Biochemist: The target is a thioesterase domain-containing protein from Hyphomonadaceae.

Target sequence: MTNLTDLTVPLSQLSFDCNDTARTLAASGDTIQIGGLLQAVIRRHAAAELEDGEPLTVSVTFDVSAAAAPGDEVVFQSRIDRRTRTLIFASGIAAQAGNHLLKATVVFRIA

Starting minibinder: ENLTIRTINLSKYIELARRVDPELGEYAERQVESLPPDETEFSEFRPSDLPDGLYALAIRFADGRTRIFLIRFDDDDDDDD

Backbone model:
């Protein structure tokens, strides 16, 4: 069964400052790629909140505001918004030189 | 595995979210309540005809922004082989 985060973007393109902040220097300007990277950042953050188990993506919402300029750095920031017994609600943004590109809100089932 | 992406409307998105988890349903309702009235919807399946898969709704706002909802639905009574 395919997880939504398996819309495969290599984490090797990301440099992590900490659990909630990452960046990439290889931005293509492709909104799908940027969205995939943002999802991966959010999922990694959610996984760090769990002692056991793995977050399984059940829902994603994207808010697309602007296109990325190719070749420039994109900064990703994530947060854990809410945790219940069965779900994690998390979100993140992608920005480029302070310009908001897109937001993702992801809901994970705790497995 | 091959997952088919299906286009749905706002009320189906809420229905699917509720069937996945009641708390996800509450979240989906709040997301829809925040939408301006100029969204676009497409027709979709009846509840009894929802196969497993990915469901998507894209809404284009008047100012050019786009919101995309994605939800994975697995049938609760799936005794299928």
């Amino acid at each position: 069964m395919t997880n939504l985060t398996d819309l495969t973007v290599p984490l090797s393109q990301l440099s992590f400052d900490c659990n909630d902040t990452a960046r990439t220097l290889a931005a293509s300007g492709d909104t799908i790629q940027i969205g995939g990277l943002l999802q991966a950042v959010i999922r990694r953050h959610a996984a760090a909140e769990l002692e056991d188990g793995e977050p399984l993506t059940v829902s994603v919402t994207f808010d697309v505001s602007a296109a990325a300029a190719p070749g420039d750095e994109v900064v990703f920031q994530s947060r854990i918004d809410r945790r219940t017994r069965t779900l994690i609600f998390a979100s993140g943004i992608a920005a480029q030189a302070g310009n908001h590109l897109l937001k993702a809100t992801v809901v994970f089932r705790i497995a | 595995e091959n997952l088919t992406i299906r286009t749905i409307n706002l009320s189906k998105y809420i229905e699917l979210a509720r069937r996945v988890d009641p708390e996800l349903g509450e979240y989906a309702e709040r997301q829809v309540e925040s939408l301006p009235p100029d969204e676009t919807e497409f027709s979709e399946f009846r509840p009894s005809d929802l196969p497993d898969g990915l469901y998507a709704l894209a809404i284009r706002f008047a100012d050019g922004r786009t919101r995309i909802f994605l939800i994975r639905f697995d049938d609760d009574d799936d005794d299928d082989d």

All structures and binding outcomes here are computed, not measured.

What happens with aspartate in place of the binder's Ala58?

Structural biologist: Predicted binding is weaker. Ala58, on strand 2, has no consistent contact with the target, and the mutant cannot be placed reliably. Aspartate is generally a poor strand former, so it may disturb the binder's fold. The starting design remains our reference, the best so far and the basis for the next mutation.

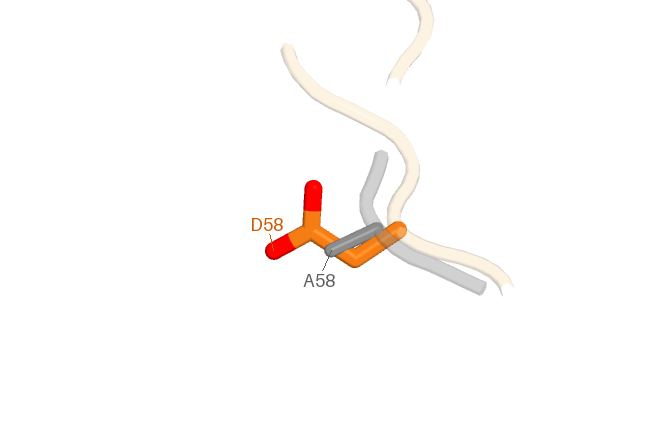
Aspartate in place of Ala58, with the old side chain gray and the new one orange; target residues, blue in close-ups, are too distant to appear here. These views use one predicted model apiece and draw its polar contacts as dashes; the text counts only contacts that most of the models share.

Biochemist: And phenylalanine in place of Arg72?

Structural biologist: Computed binding goes up sharply. Arg72, on strand 3, makes a backbone hydrogen bond with the target's Val58. Phenylalanine keeps that bond and also rests against target Thr57 and Val58, while binder Leu24 gains contact with the same valine. The ring probably covers this patch better than a flexible, charged side chain. This design becomes the reference.

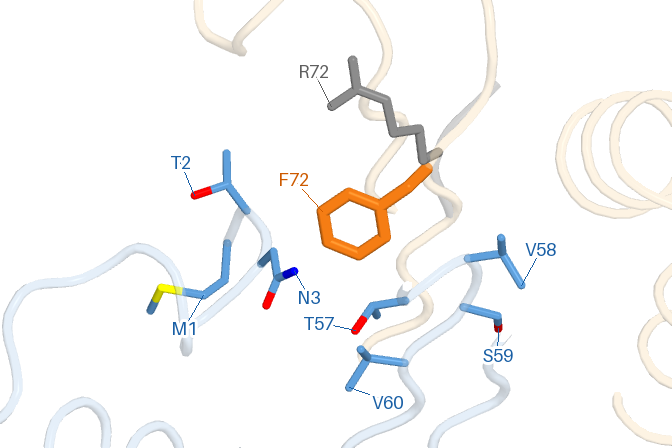
Phenylalanine in place of Arg72, with target residues including Thr57, Val58 and Val60.

Biochemist: What about tyrosine in place of Phe45?

Structural biologist: That is a large predicted loss. Neither residue at this loop position steadily touches the target, so the contacts don't explain it.

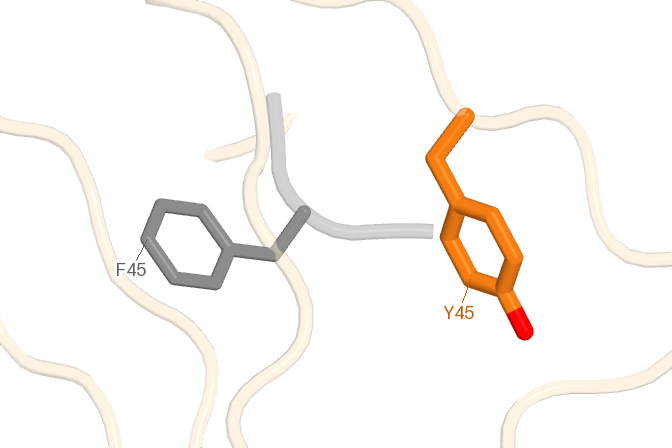
Tyrosine in place of Phe45, with the old binder overlaid on the new pose and no target residue nearby.

Biochemist: How does valine in place of Ile71 fare?

Structural biologist: Predicted binding is much weaker. Ile71, on strand 3, only grazes target Val58 and Ser59, yet with valine the binder's placement becomes uncertain. The extra carbon may support the binder's own packing.

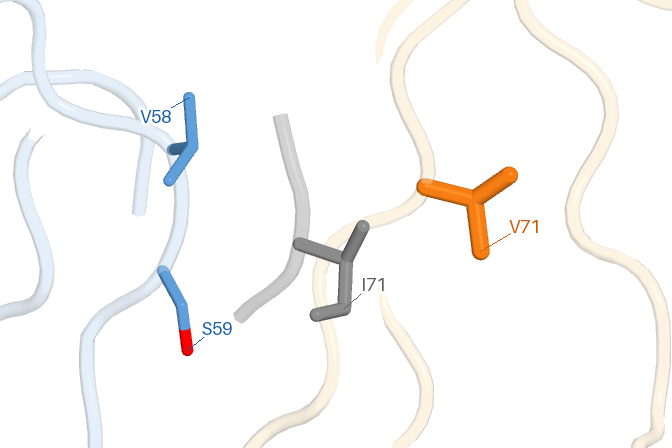
Valine in place of Ile71, overlaid on the earlier pose beside target Val58 and Ser59.

Biochemist: Take glutamine in place of Tyr13, together with isoleucine in place of Asp21.

Structural biologist: The pair is predicted to be very harmful. Tyr13, on helix 1, just brushes target Thr61, while the binder's loop residue Asp21 hydrogen-bonds to target Thr86 and lies against Leu87. No dependable complex emerges, and the two effects cannot be separated.

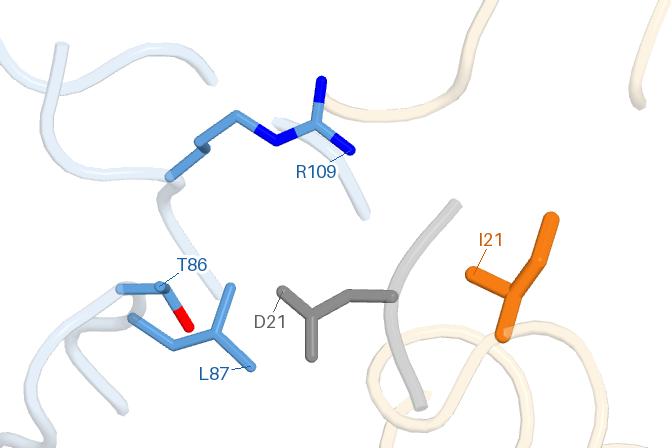
Isoleucine in place of Asp21, overlaid on the earlier pose near target Thr86, Leu87 and Arg109.

Biochemist: What about glutamate in place of Asp21, with histidine in place of Phe72?

Structural biologist: Computed binding goes down steeply. Glutamate preserves the contacts with target Thr86 and Leu87 and adds a salt bridge to Arg109. Histidine keeps the backbone bond but loses the packing against target Thr57 and Val58, and binder Leu24 also loses that valine. Losing this nonpolar contact is a plausible cause, though neither mutation is isolated.

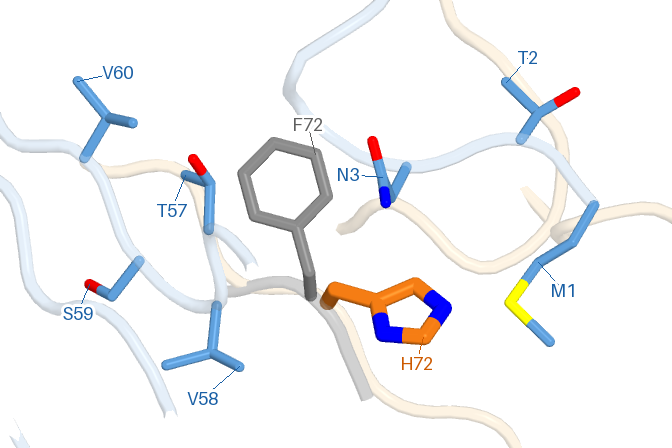
Histidine in place of Phe72, with target residues including Thr57, Val58 and Val60.

Biochemist: And serine in place of Asp21, alone?

Structural biologist: Predicted binding is far weaker. Where aspartate engages target Thr86 and Leu87, serine leaves no trustworthy arrangement to inspect. It may lack the reach or charge that suits this site.

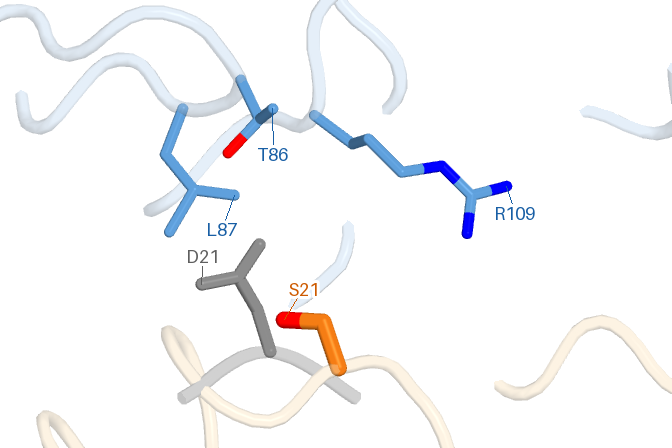
Serine in place of Asp21, near target Thr86, Leu87 and Arg109.

Biochemist: What does arginine in place of Leu70 do?

Structural biologist: It brings a large predicted loss. Leu70, on strand 3, hydrogen-bonds through the backbone with target Ser59 and Val60 and nestles against that valine. The mutant has no reliable binding position, perhaps because a long, charged side chain fits this nonpolar spot poorly.

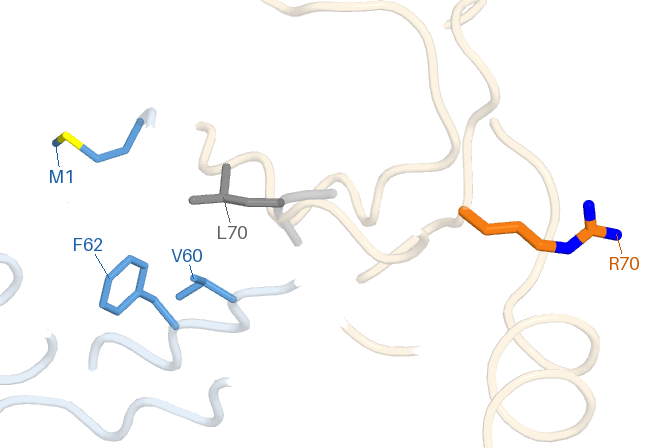
Arginine in place of Leu70, overlaid on the earlier pose by target Met1, Val60 and Phe62.

Biochemist: And aspartate in place of Glu23?

Structural biologist: It is predicted to be harmless, with binding about the same. Glu23, on helix 2, hydrogen-bonds to target Thr84 and Thr86. Aspartate retains the bond and packing at Thr84, suggesting the second bond is dispensable. Binder Tyr27 also trades target Val107 for Thr105. The reference keeps glutamate.

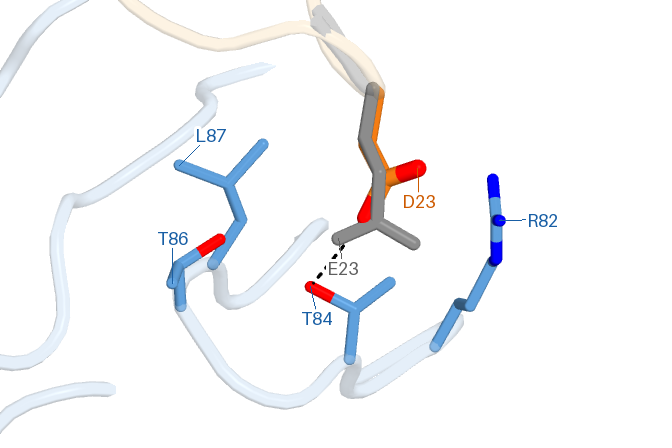
Aspartate in place of Glu23, among target Arg82, Thr84, Thr86 and Leu87.

Biochemist: How about asparagine in place of Arg67?

Structural biologist: Computed binding drops a long way. Arg67, on strand 3, lies across target Thr61 and Asp63 and forms a salt bridge with the latter. The mutant's placement is unresolved, but short, neutral asparagine cannot supply that charge pairing, which may explain the loss.

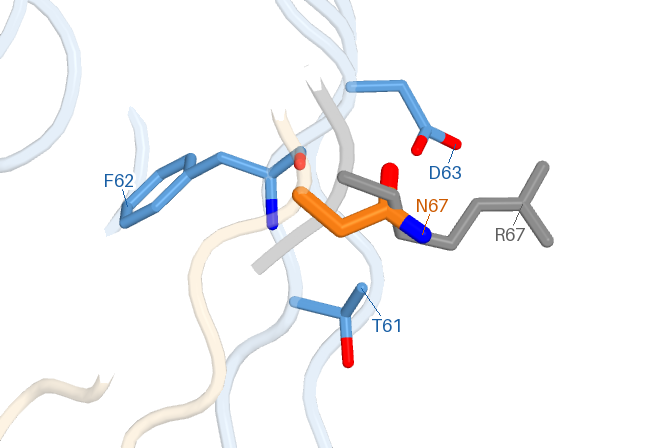
Asparagine in place of Arg67, beside target Thr61, Phe62 and Asp63.

Biochemist: What happens with threonine in place of Leu70?

Structural biologist: Predicted binding is much weaker, and the complex is too uncertain to read. Threonine generally suits strands, but it is smaller and more polar than leucine. Together with the arginine result, this suggests that the contact with target Val60 needs nonpolar bulk.

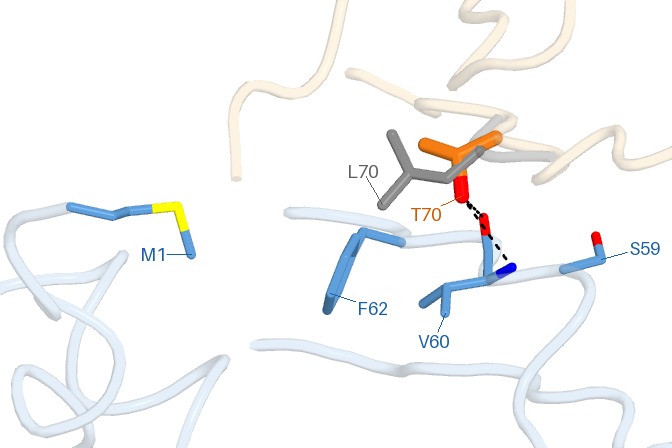
Threonine in place of Leu70, near target Met1, Ser59, Val60 and Phe62.

Biochemist: Consider phenylalanine in place of Arg67, plus tyrosine in place of Ile68.

Structural biologist: Together they are predicted to be very harmful. In the reference, Ile68 pairs its backbone with target Phe62, next to Arg67's salt bridge. This design finds no convincing fit. Removing the charge could matter again, but the tyrosine may also contribute.

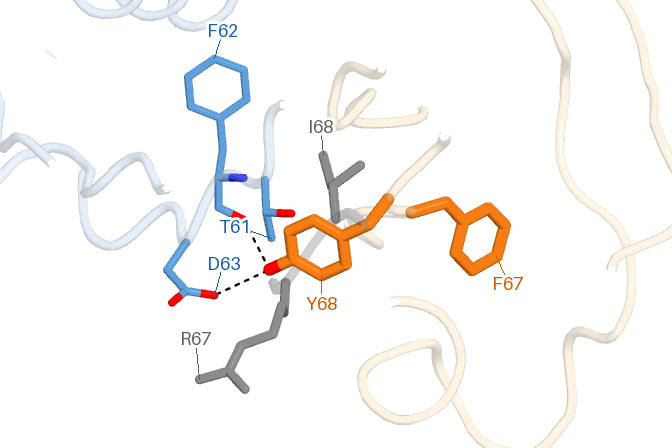
Phenylalanine in place of Arg67 and tyrosine in place of Ile68, by target Thr61, Phe62 and Asp63.

Biochemist: What about glutamate in place of Gln31, with isoleucine in place of Thr66?

Structural biologist: Predicted binding is stronger. Position 31, on helix 2, goes from no steady contact to lightly touching target Thr61. Position 66 keeps its backbone bond with target Val64. Isoleucine might steady strand 3, but the contacts explain little, and neither mutation alone can take credit. Both enter the reference.

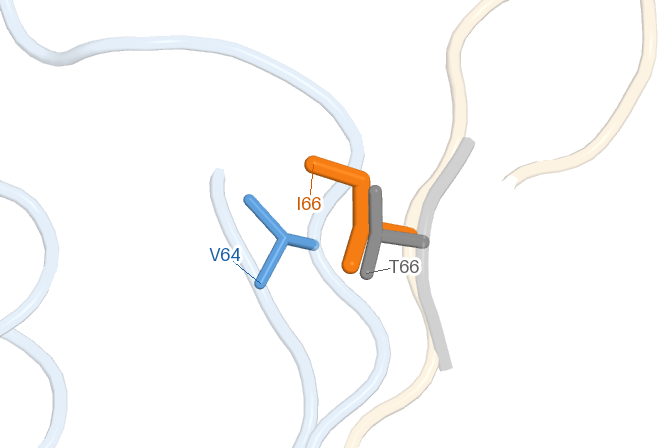
Isoleucine in place of Thr66, beside target Val64.

Biochemist: And methionine in place of Phe69?

Structural biologist: Computed binding goes up. Phe69, on strand 3, presses against target Thr61, whereas methionine only skims Val60 and Thr61. However, binder Glu31 now hydrogen-bonds to target Thr61, and binder Phe72 reaches target Val60. The flexible side chain may let these other residues settle closer. This becomes the reference.

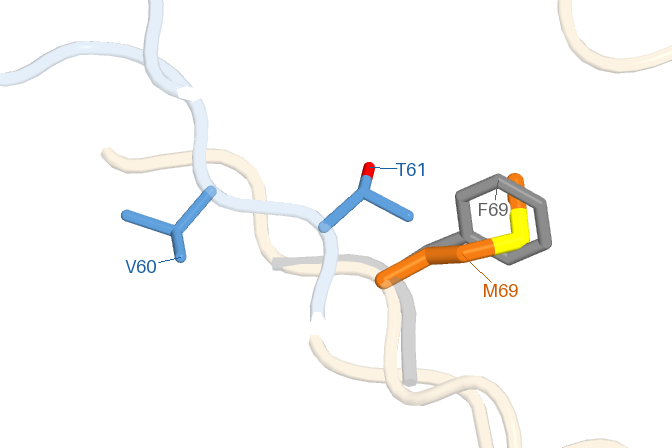
Methionine in place of Phe69, next to target Val60 and Thr61.

Biochemist: On this background, what does aspartate in place of Ala58 do?

Structural biologist: It is again a predicted loss. Neither residue holds a target contact. Binder Glu23 gains a salt bridge with target Arg82, but binder Phe72 loses target Val60. An indirect effect through the fold would fit both designs with this mutation.

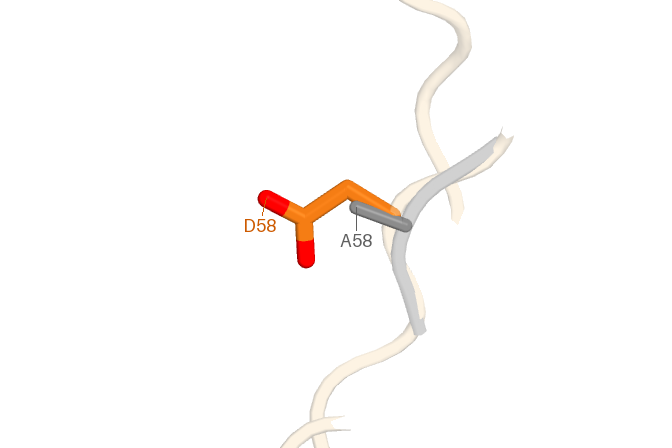
Aspartate in place of Ala58, with no target residue close enough to show.

Biochemist: How does arginine in place of Glu44 fare?

Structural biologist: Predicted binding is far weaker. This strand 1 position has no lasting target contact either way. Binder Glu23 gains the bridge to target Arg82, while binder Leu24 and Phe72 lose target Val58 and Val60, respectively. The charge reversal may shift how the binder sits, though the contacts don't show why.

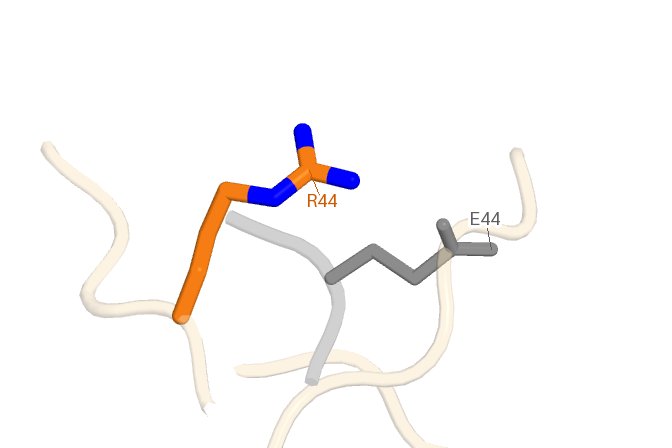
Arginine in place of Glu44, with the old binder overlaid on the new pose and no target residue nearby.

Biochemist: Which design is best overall?

Structural biologist: The one carrying Glu31, Ile66, Met69 and Phe72, whose predicted binding is much stronger than the starting design's.

Its sequence: ENLTIRTINLSKYIELARRVDPELGEYAEREVESLPPDETEFSEFRPSDLPDGLYALAIRFADGRIRIMLIFFDDDDDDDD

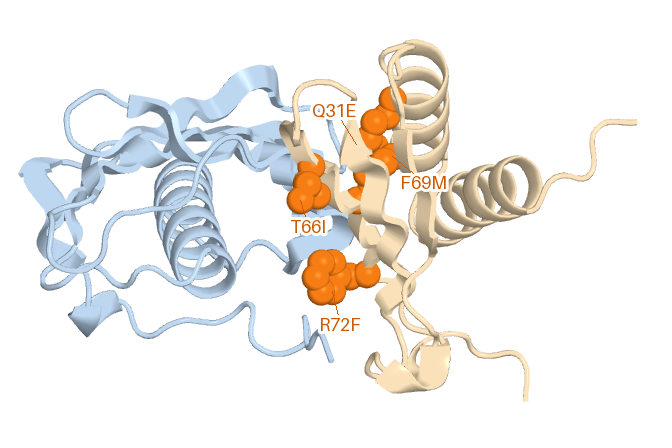
The final complex, with the target pale blue, the binder pale orange and side chains that differ from the start as orange spheres.

Biochemist: So what does this target want from a binder?

Structural biologist: The predictions favor strand pairing, with binder positions 66, 68, 70 and 72 bonding to the backbone of target Val64, Phe62, Val60 and Val58. Along that binder strand, they favor a nonpolar aromatic ring at 72, leucine at 70, flexible methionine at 69, and arginine at 67 facing target Asp63.

Alongside it, the binder's hydrophobic Leu24 and Tyr27 cover target Val58, Phe89 and Val107. Its acidic Asp21, Glu23 and Glu31 hydrogen-bond to target Thr86, Thr84 and Thr61, with aspartate also tolerated at 23.

The predictions disfavor polar residues at binder position 70, serine at 21 and loss of the charge at 67. Designs that gain a salt bridge while losing packing on the target's valines also fare worse. Finally, the predictions favor keeping the binder's Glu44, Phe45, Ala58 and Ile71, even though these touch the target little or not at all.